# Editing a minibinder against a Streptomyces ASCH domain-containing protein

The binder covers a patch of loops and helices on an ASCH domain-containing protein from Streptomyces. This surface mixes exposed backbone and nonpolar side chains with several charged ones. Every structure and binding change described here is computed from modelled interfaces, not measured.

Target: MWPRIDGLRTLDLGVPGELRDRLNALVLAGRKRATAGLLEADYRAEGEEPETVGERLVLVGSDGQRVTEVVVESVDVMPLGSVPWDFARAEGEGDADLAEWRAGHIAYWESVGQAVDDGTAIVCVCFALAPPA

Starting binder, 93 residues: SEREAKVEKQMEEILKHFLEVLEHLNPELYEEYDEASEENIEEAVEDPKAAVNILEEILEDLEEEAEKAGLENDRDARVLIRKIERVIEENSQ

The two are predicted to dock like this:
Amino acid sequence: MWPRIDGLRTLDLGVPGELRDRLNALVLAGRKRATAGLLEADYRAEGEEPETVGERLVLVGSDGQRVTEVVVESVDVMPLGSVPWDFARAEGEGDADLAEWRAGHIAYWESVGQAVDDGTAIVCVCFALAPPA
Amino acid sequence: SEREAKVEKQMEEILKHFLEVLEHLNPELYEEYDEASEENIEEAVEDPKAAVNILEEILEDLEEEAEKAGLENDRDARVLIRKIERVIEENSQ
Repeated sequence: MWPRIDGLRTLDLGVPGELRDRLNALVLAGRKRATAGLLEADYRAEGEEPETVGERLVLVGSDGQRVTEVVVESVDVMPLGSVPWDFARAEGEGDADLAEWRAGHIAYWESVGQAVDDGTAIVCVCFALAPPA
Repeated sequence: SEREAKVEKQMEEILKHFLEVLEHLNPELYEEYDEASEENIEEAVEDPKAAVNILEEILEDLEEEAEKAGLENDRDARVLIRKIERVIEENSQ
């Protein structure tokens, strides 16, 4: 099971270090408004289920510290081959089109030892920065 | 052989991922593992006992460094730990 911070699940983007810092900066700038996870490897293997609409998540930094909170606006589970460009664009990572988004994510997952194909179940989570508590 | 090819791929993936995280956690240790990476892969391919020993050292260092950095429960670190543990188990039988 994932850790909780103040009773909230975490949003751990990429690997700690340069990648995570860059992705977190995009969230803080309001440019990254979505994230894609692997239903089996990231959720079920950890004893977790996908997020729920209205759930608050703690964005975690490369030092393990709380950065901010986001509120989940939508959650959809679908095969990788079905992920639409509107979602990929919401990730805000600078991909020019769906093919680039897909290639980048496959490369990332392979780099962390997760083989994927078009049938792989993806958890598509859209979120917004939460108002200050 | 098929075993050797599989172990080579697994070690390459593990070391690549470990180095990405270690660069953040401990740059000095990163340099040590980066310098030894090719030799570690070659030894692991040749001998399952060497593979286990190398991976157990990696796991110990990863867990220690993650804990010092406050990242012991980080989701990415846990994925890497589990991957290492699976390969250790596969080569211990």

Each candidate edits the current lead, which at first is the starting binder.

## D74L and V79I

Q: Binder loop residue Asp74 forms a salt bridge with target Arg20, close to target Asp12. Binder Val79, on helix 4, grazes target Asp42, Val112 and Gln114. What do D74L and V79I do?

A: Predicted affinity decreases sharply, and no reliable pose emerges. Losing the salt bridge is a plausible cause, though neither edit is tested alone.

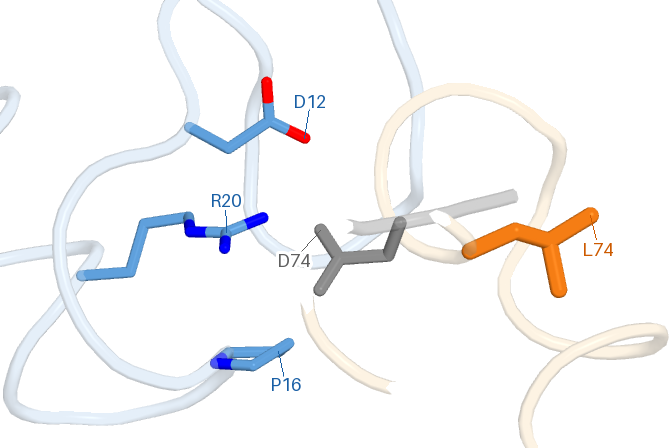
D74L beside target Asp12, Pro16 and Arg20, with the old side chain gray, the new one orange and target residues blue. These views use one predicted model apiece and draw its polar contacts as dashes; the text goes by what most predictions agree on, which may be fewer bonds.

## R75V

Q: Binder Arg75, on helix 4, rests against target Trp2 and Asp12 and hydrogen-bonds to the target's Thr10 backbone, while its own backbone bonds to Asp12. How does R75V fare?

A: Predicted affinity decreases steeply, leaving the binder's placement uncertain. Valine may be too short to preserve the packing, and it suits helices poorly.

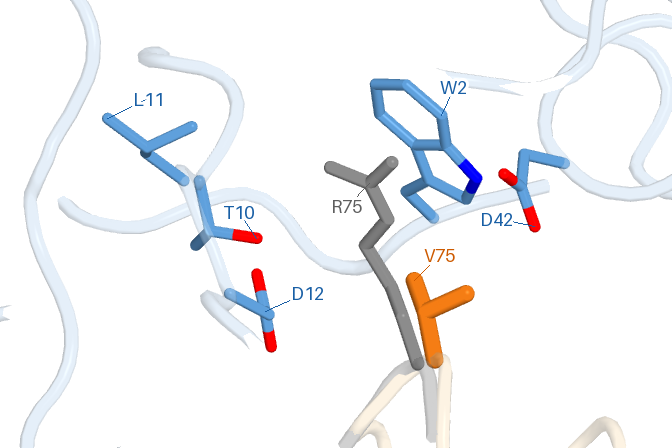
R75V with target Trp2, Thr10 and Asp12.

## H24I and D74F

Q: Binder His24, on helix 1, touches target Pro16, Gly17 and Ser62, bonding to the serine's backbone. Binder Asp74 pairs with target Arg20. What follows from H24I and D74F?

A: A large decrease in predicted affinity follows, with no dependable pose. Neither new side chain can make the old polar interactions, so either could be responsible.

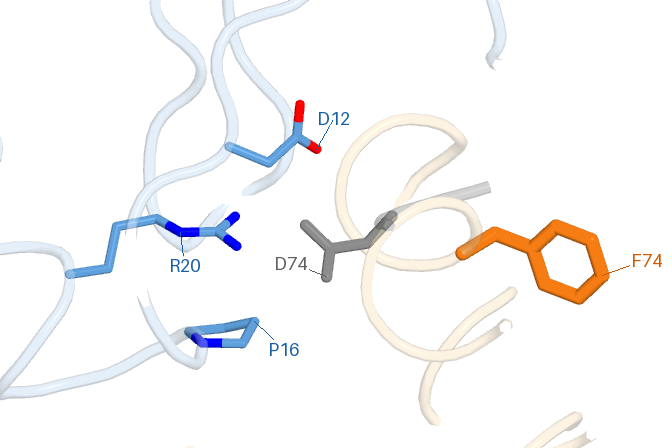
D74F near target Asp12, Pro16 and Arg20.

## E23K and D76Q

Q: Binder Glu23, on helix 1, has no lasting target contact, while binder Asp76, on helix 4, lies against target Val15 and Pro16. What about E23K with D76Q?

A: Predicted affinity increases, and this candidate becomes the current lead. Binder Gln76 fits against target Asp12, Gly14 and Val15, hydrogen-bonding to the target's Asp12 backbone and Tyr108. A longer, neutral amide probably suits this site near an acid, although binder Lys23, still without a partner, could contribute through charge.

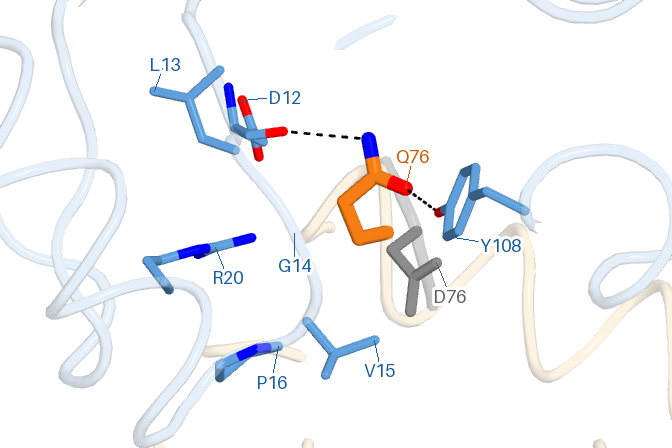
D76Q among target Asp12, Gly14, Val15 and Tyr108.

## H17N

Q: Binder His17, on helix 1, hydrogen-bonds to target Ser111. Does H17N matter?

A: Predicted affinity stays about level, and the edit is not kept. Binder Asn17 only brushes target Val15, Ser111 and Val112, suggesting that the old bond adds little here.

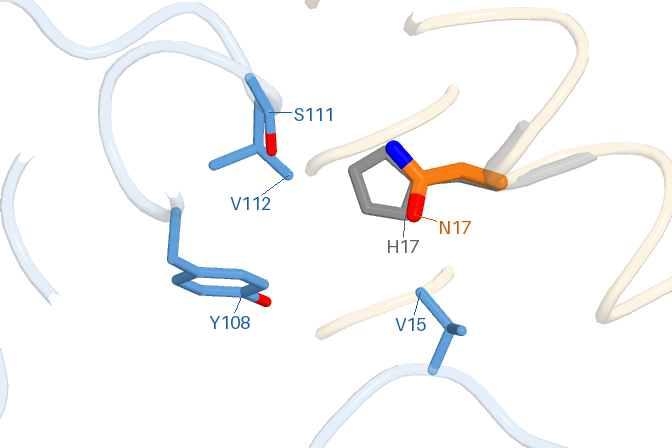
H17N with target Val15, Ser111 and Val112.

## H24Y and R75I

Q: Binder His24 meets target Gly17 and Ser62, and binder Arg75 engages target Trp2, Thr10 and Asp12. How do H24Y and R75I compare?

A: Predicted affinity decreases greatly, and the binder cannot be placed with confidence. Tyrosine may crowd the target loops, and isoleucine cannot form arginine's side-chain bond, but their effects are not separated.

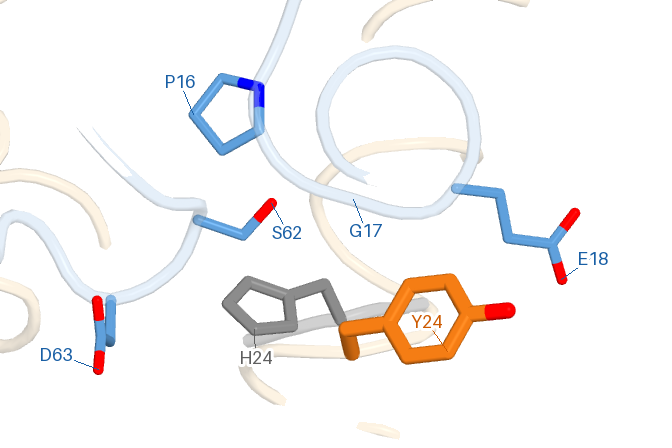
H24Y beside target Pro16, Gly17 and Ser62.

## H17N and N73I

Q: Binder His17 bonds to target Ser111, and binder loop residue Asn73 touches target Pro3. What happens with H17N and N73I together?

A: Predicted affinity decreases sharply, with no clear pose. Since H17N alone is about neutral, suspicion falls on N73I or the combination. Asparagine can adopt loop conformations that isoleucine resists.

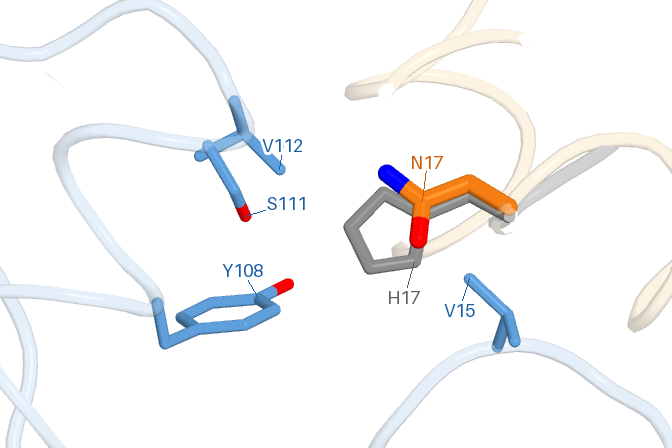
H17N near target Tyr108, Ser111 and Val112.

## E13K

Q: Binder Glu13, on helix 1, leans on target Ser111. What does the charge reversal E13K do?

A: Predicted affinity is essentially unchanged, so the current lead stands. Binder Lys13 merely skims target Gly113 and Ala115, suggesting a peripheral position.

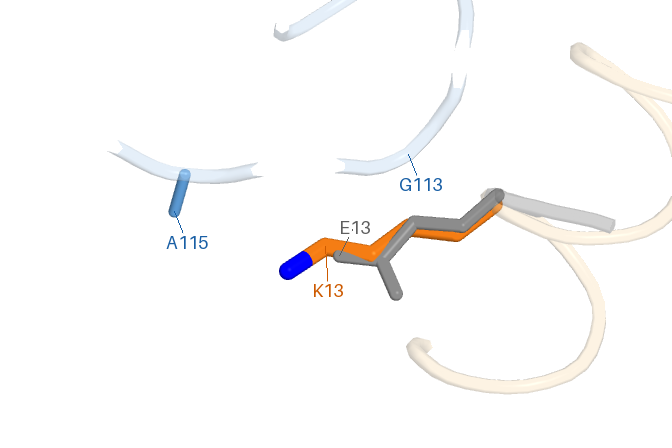
E13K with target Gly113 and Ala115.

## E20D and R82L

Q: Binder Glu20, on helix 1, touches target Val15, and binder Arg82, on helix 4, forms a salt bridge with target Glu46. What comes of E20D and R82L?

A: Predicted affinity decreases. Binder Asp20 sits near the like-charged target Glu18, binder Leu82 finds no steady partner, and binder His24 loses its bond to target Ser62. Repulsion and lost polar interactions probably outweigh new contacts with target Val15, Gly113 and Gln114.

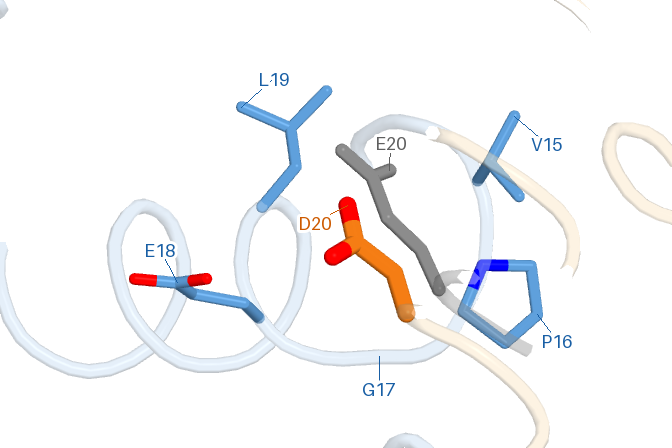
E20D near target Val15 and Glu18.

## R75I and A77I

Q: Binder Arg75 contacts target Trp2, Thr10 and Asp12, whereas Ala77 on the same helix has no regular target partner. How does R75I do alongside A77I?

A: Predicted affinity increases, and both edits enter the current lead. Binder Ile75 loses the Thr10 bond but retains the packing and the backbone bond to Asp12, while binder Val79 gains contact with target Glu46. Binder Ile77 makes no steady target contact, so the contacts explain little of the gain.

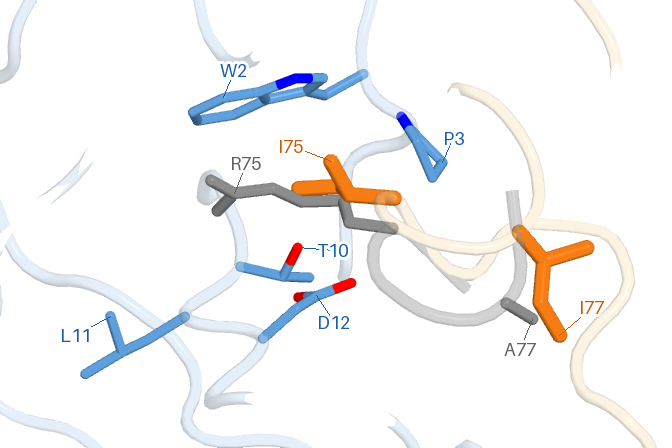
R75I and A77I with target Trp2, Thr10 and Asp12.

## I75R

Q: Binder Ile75 sits against target Trp2 and Asp12. What if I75R restores arginine?

A: Predicted affinity increases, making this the current lead. The bond to the target's Thr10 backbone returns and likely explains the gain, although binder Val79 loosens from target Glu46. This candidate differs from the E23K/D76Q design only by A77I, so that edit also helps, perhaps by steadying the binder.

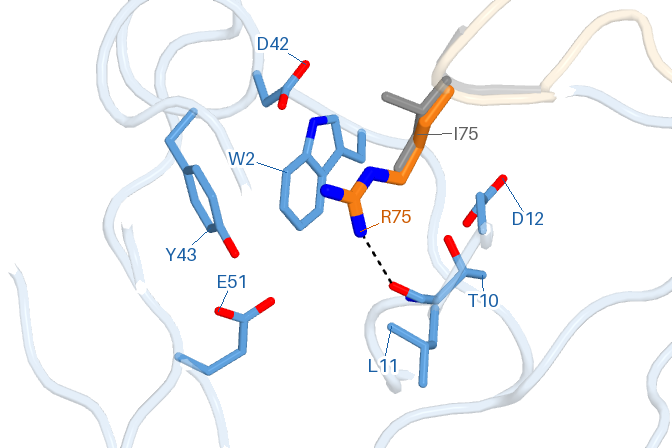
I75R beside target Trp2, Thr10 and Asp12.

## R82I and K83I

Q: On helix 4, binder Arg82 pairs with target Glu46, and binder Lys83 bonds to the target's Gly113 backbone. What is the effect of R82I and K83I?

A: There is a large decrease in predicted affinity. The binder shifts, its Ile82 scarcely reaching Glu46 and its Ile83 resting on target Val112. The missing salt bridge may contribute, though both edits remove polar interactions.

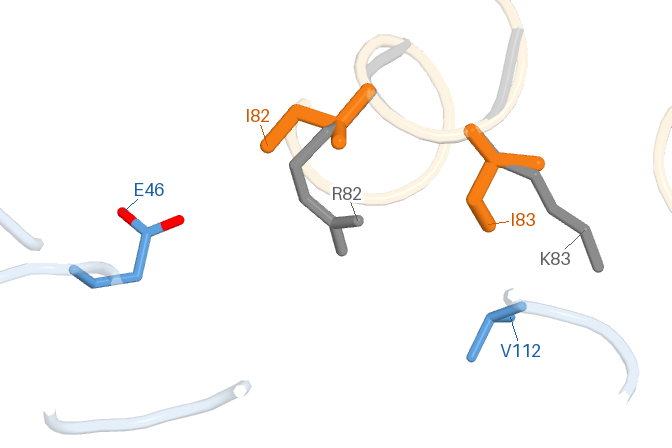
R82I and K83I with target Glu46 and Val112.

## R75E and R82L

Q: Binder Arg75 meets target Trp2, Thr10 and Asp12, while binder Arg82 bridges to target Glu46. Where do R75E and R82L take the design?

A: Predicted affinity decreases steeply, without a trustworthy pose. Removing two positive charges and adding a negative one probably suits this acidic region poorly.

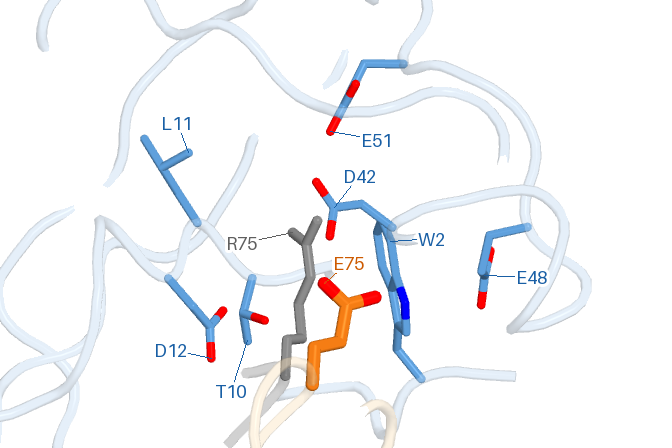
R75E near target Trp2, Asp12 and Asp42.

## N73A and D74F

Q: In the binder's loop, Asn73 touches target Pro3, and Asp74 contacts target Pro16 and Arg20. What do N73A and D74F bring?

A: They bring a large decrease in predicted affinity and an unresolved pose. Phenylalanine cannot form the Arg20 salt bridge, and alanine may also alter the loop.

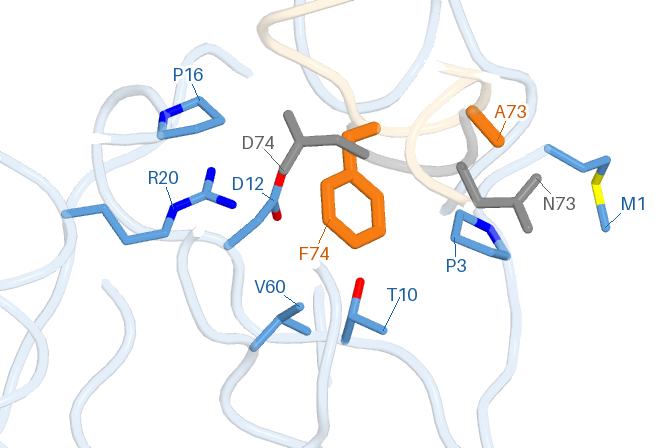
N73A and D74F with target Pro3, Pro16 and Arg20.

## H17V and R82V

Q: Binder His17 now touches target Val112 and bonds to its backbone, while binder Arg82 pairs with target Glu46. How do H17V and R82V perform?

A: Predicted affinity decreases greatly. In a shifted pose, binder Val17 just grazes target Val15, and binder Val82 has no steady partner. Binder Arg78 also loses its bridge to Glu46. These losses apparently outweigh new polar contacts with target Asp12.

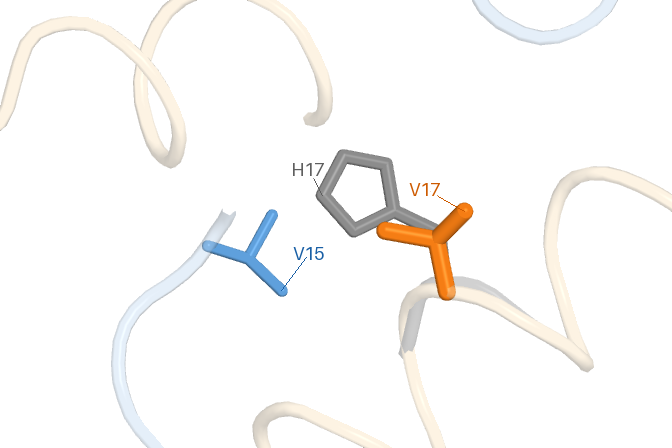
H17V beside target Val15.

## V79K and K83F

Q: Binder Val79 lightly touches target Ala41, Asp42, Glu46 and Gln114, and binder Lys83 bonds to the target's Gly113 backbone. What results from V79K and K83F?

A: Predicted affinity increases, and both edits join the current lead. The pose shifts: binder Lys79 forms a salt bridge with Asp42 and lies along target Val112, while binder Phe83 covers Val112 and Gly113. Binder His17 now bonds to target Ser111. Charge pairing and nonpolar packing may both contribute.

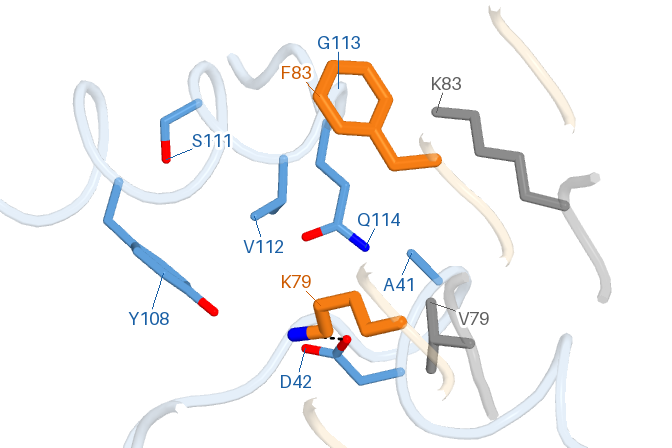
V79K and K83F with target Asp42, Val112 and Gly113.

## D74W and R75H

Q: Binder Asp74 meets target Pro16 and Arg20, and binder Arg75 engages target Trp2, Pro3, Thr10 and Asp12. What happens under D74W and R75H?

A: Predicted affinity decreases sharply, and no convincing pose is found. Tryptophan cannot supply the salt bridge, and histidine probably lacks arginine's reach.

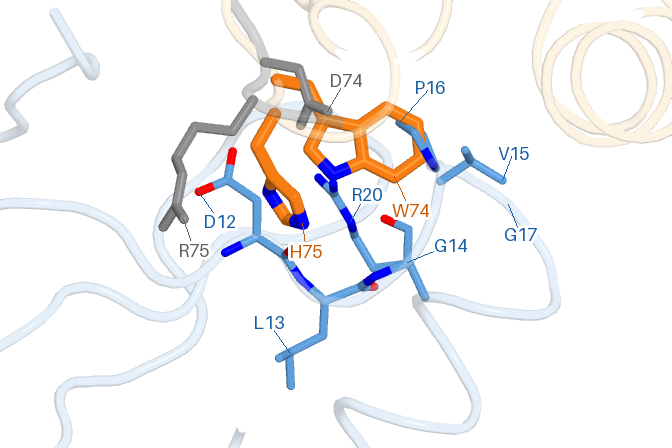
D74W and R75H near target Asp12, Pro16 and Arg20.

## K9R and L71Y

Q: Binder Lys9, on helix 1, forms a salt bridge with target Glu110, and binder loop residue Leu71 rests on target Pro16. How do K9R and L71Y fare?

A: Predicted affinity decreases greatly. Binder Tyr71 adds hydrogen bonds to the backbone of target Ser62, Asp63 and Gly64, but binder Arg9 loses the bridge. Binder Asp74 and Arg75 also lose packing against target Pro16 and Pro3, respectively. The new bonds may not repay those losses.

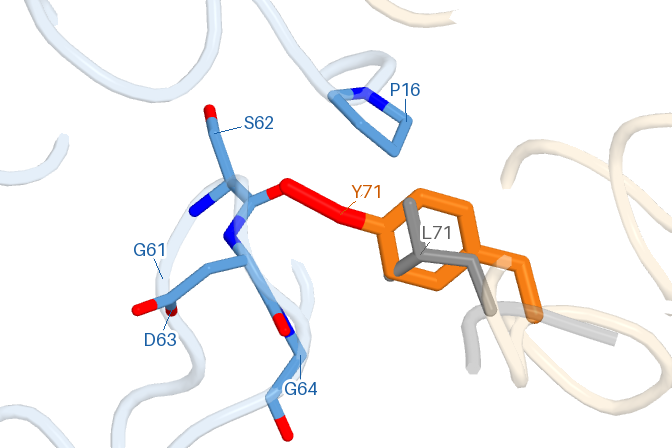
L71Y with target Pro16, Ser62, Asp63 and Gly64.

## The resulting design

The best candidate carries E23K, D76Q, A77I, V79K and K83F. Its predicted affinity is far above the starting binder's, and its interface is modelled with confidence.

Final binder: SEREAKVEKQMEEILKHFLEVLKHLNPELYEEYDEASEENIEEAVEDPKAAVNILEEILEDLEEEAEKAGLENDRQIRKLIRFIERVIEENSQ

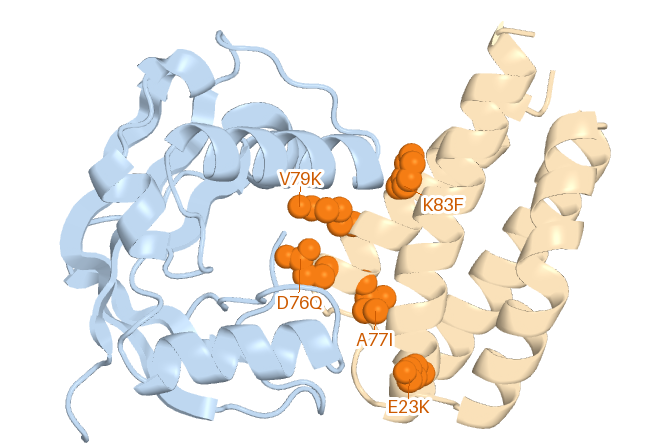
The final complex, with the target pale blue, the binder pale orange and side chains that differ from the start as orange spheres.

## What this target wants

The predictions favor a polar anchor where the binder's loop enters helix 4: Asp74 for target Arg20, Arg75 for target Trp2, Thr10 and Asp12, and Gln76 for the target's Asp12 backbone and Tyr108. Isoleucine can serve at binder position 75 alongside Ile77, but arginine does better. Binder Ile77 is favored over alanine and touches target Pro16 in the final model.

Further along, the predictions favor positive binder residues at 79 and 82, facing target Asp42 and Glu46, together with Phe83 over target Val112. On helix 1, the best binder keeps His24 against target Ser62 and Lys9 against target Glu110, while its positions 13 and 17 tolerate some change.

The predictions disfavor valine at binder position 75, as well as every candidate that puts a nonpolar residue at 73, 74 or 82 or replaces His24. Acids placed beside the target's acids also look unfavorable. Most of this evidence comes from paired edits, so each position's share remains uncertain.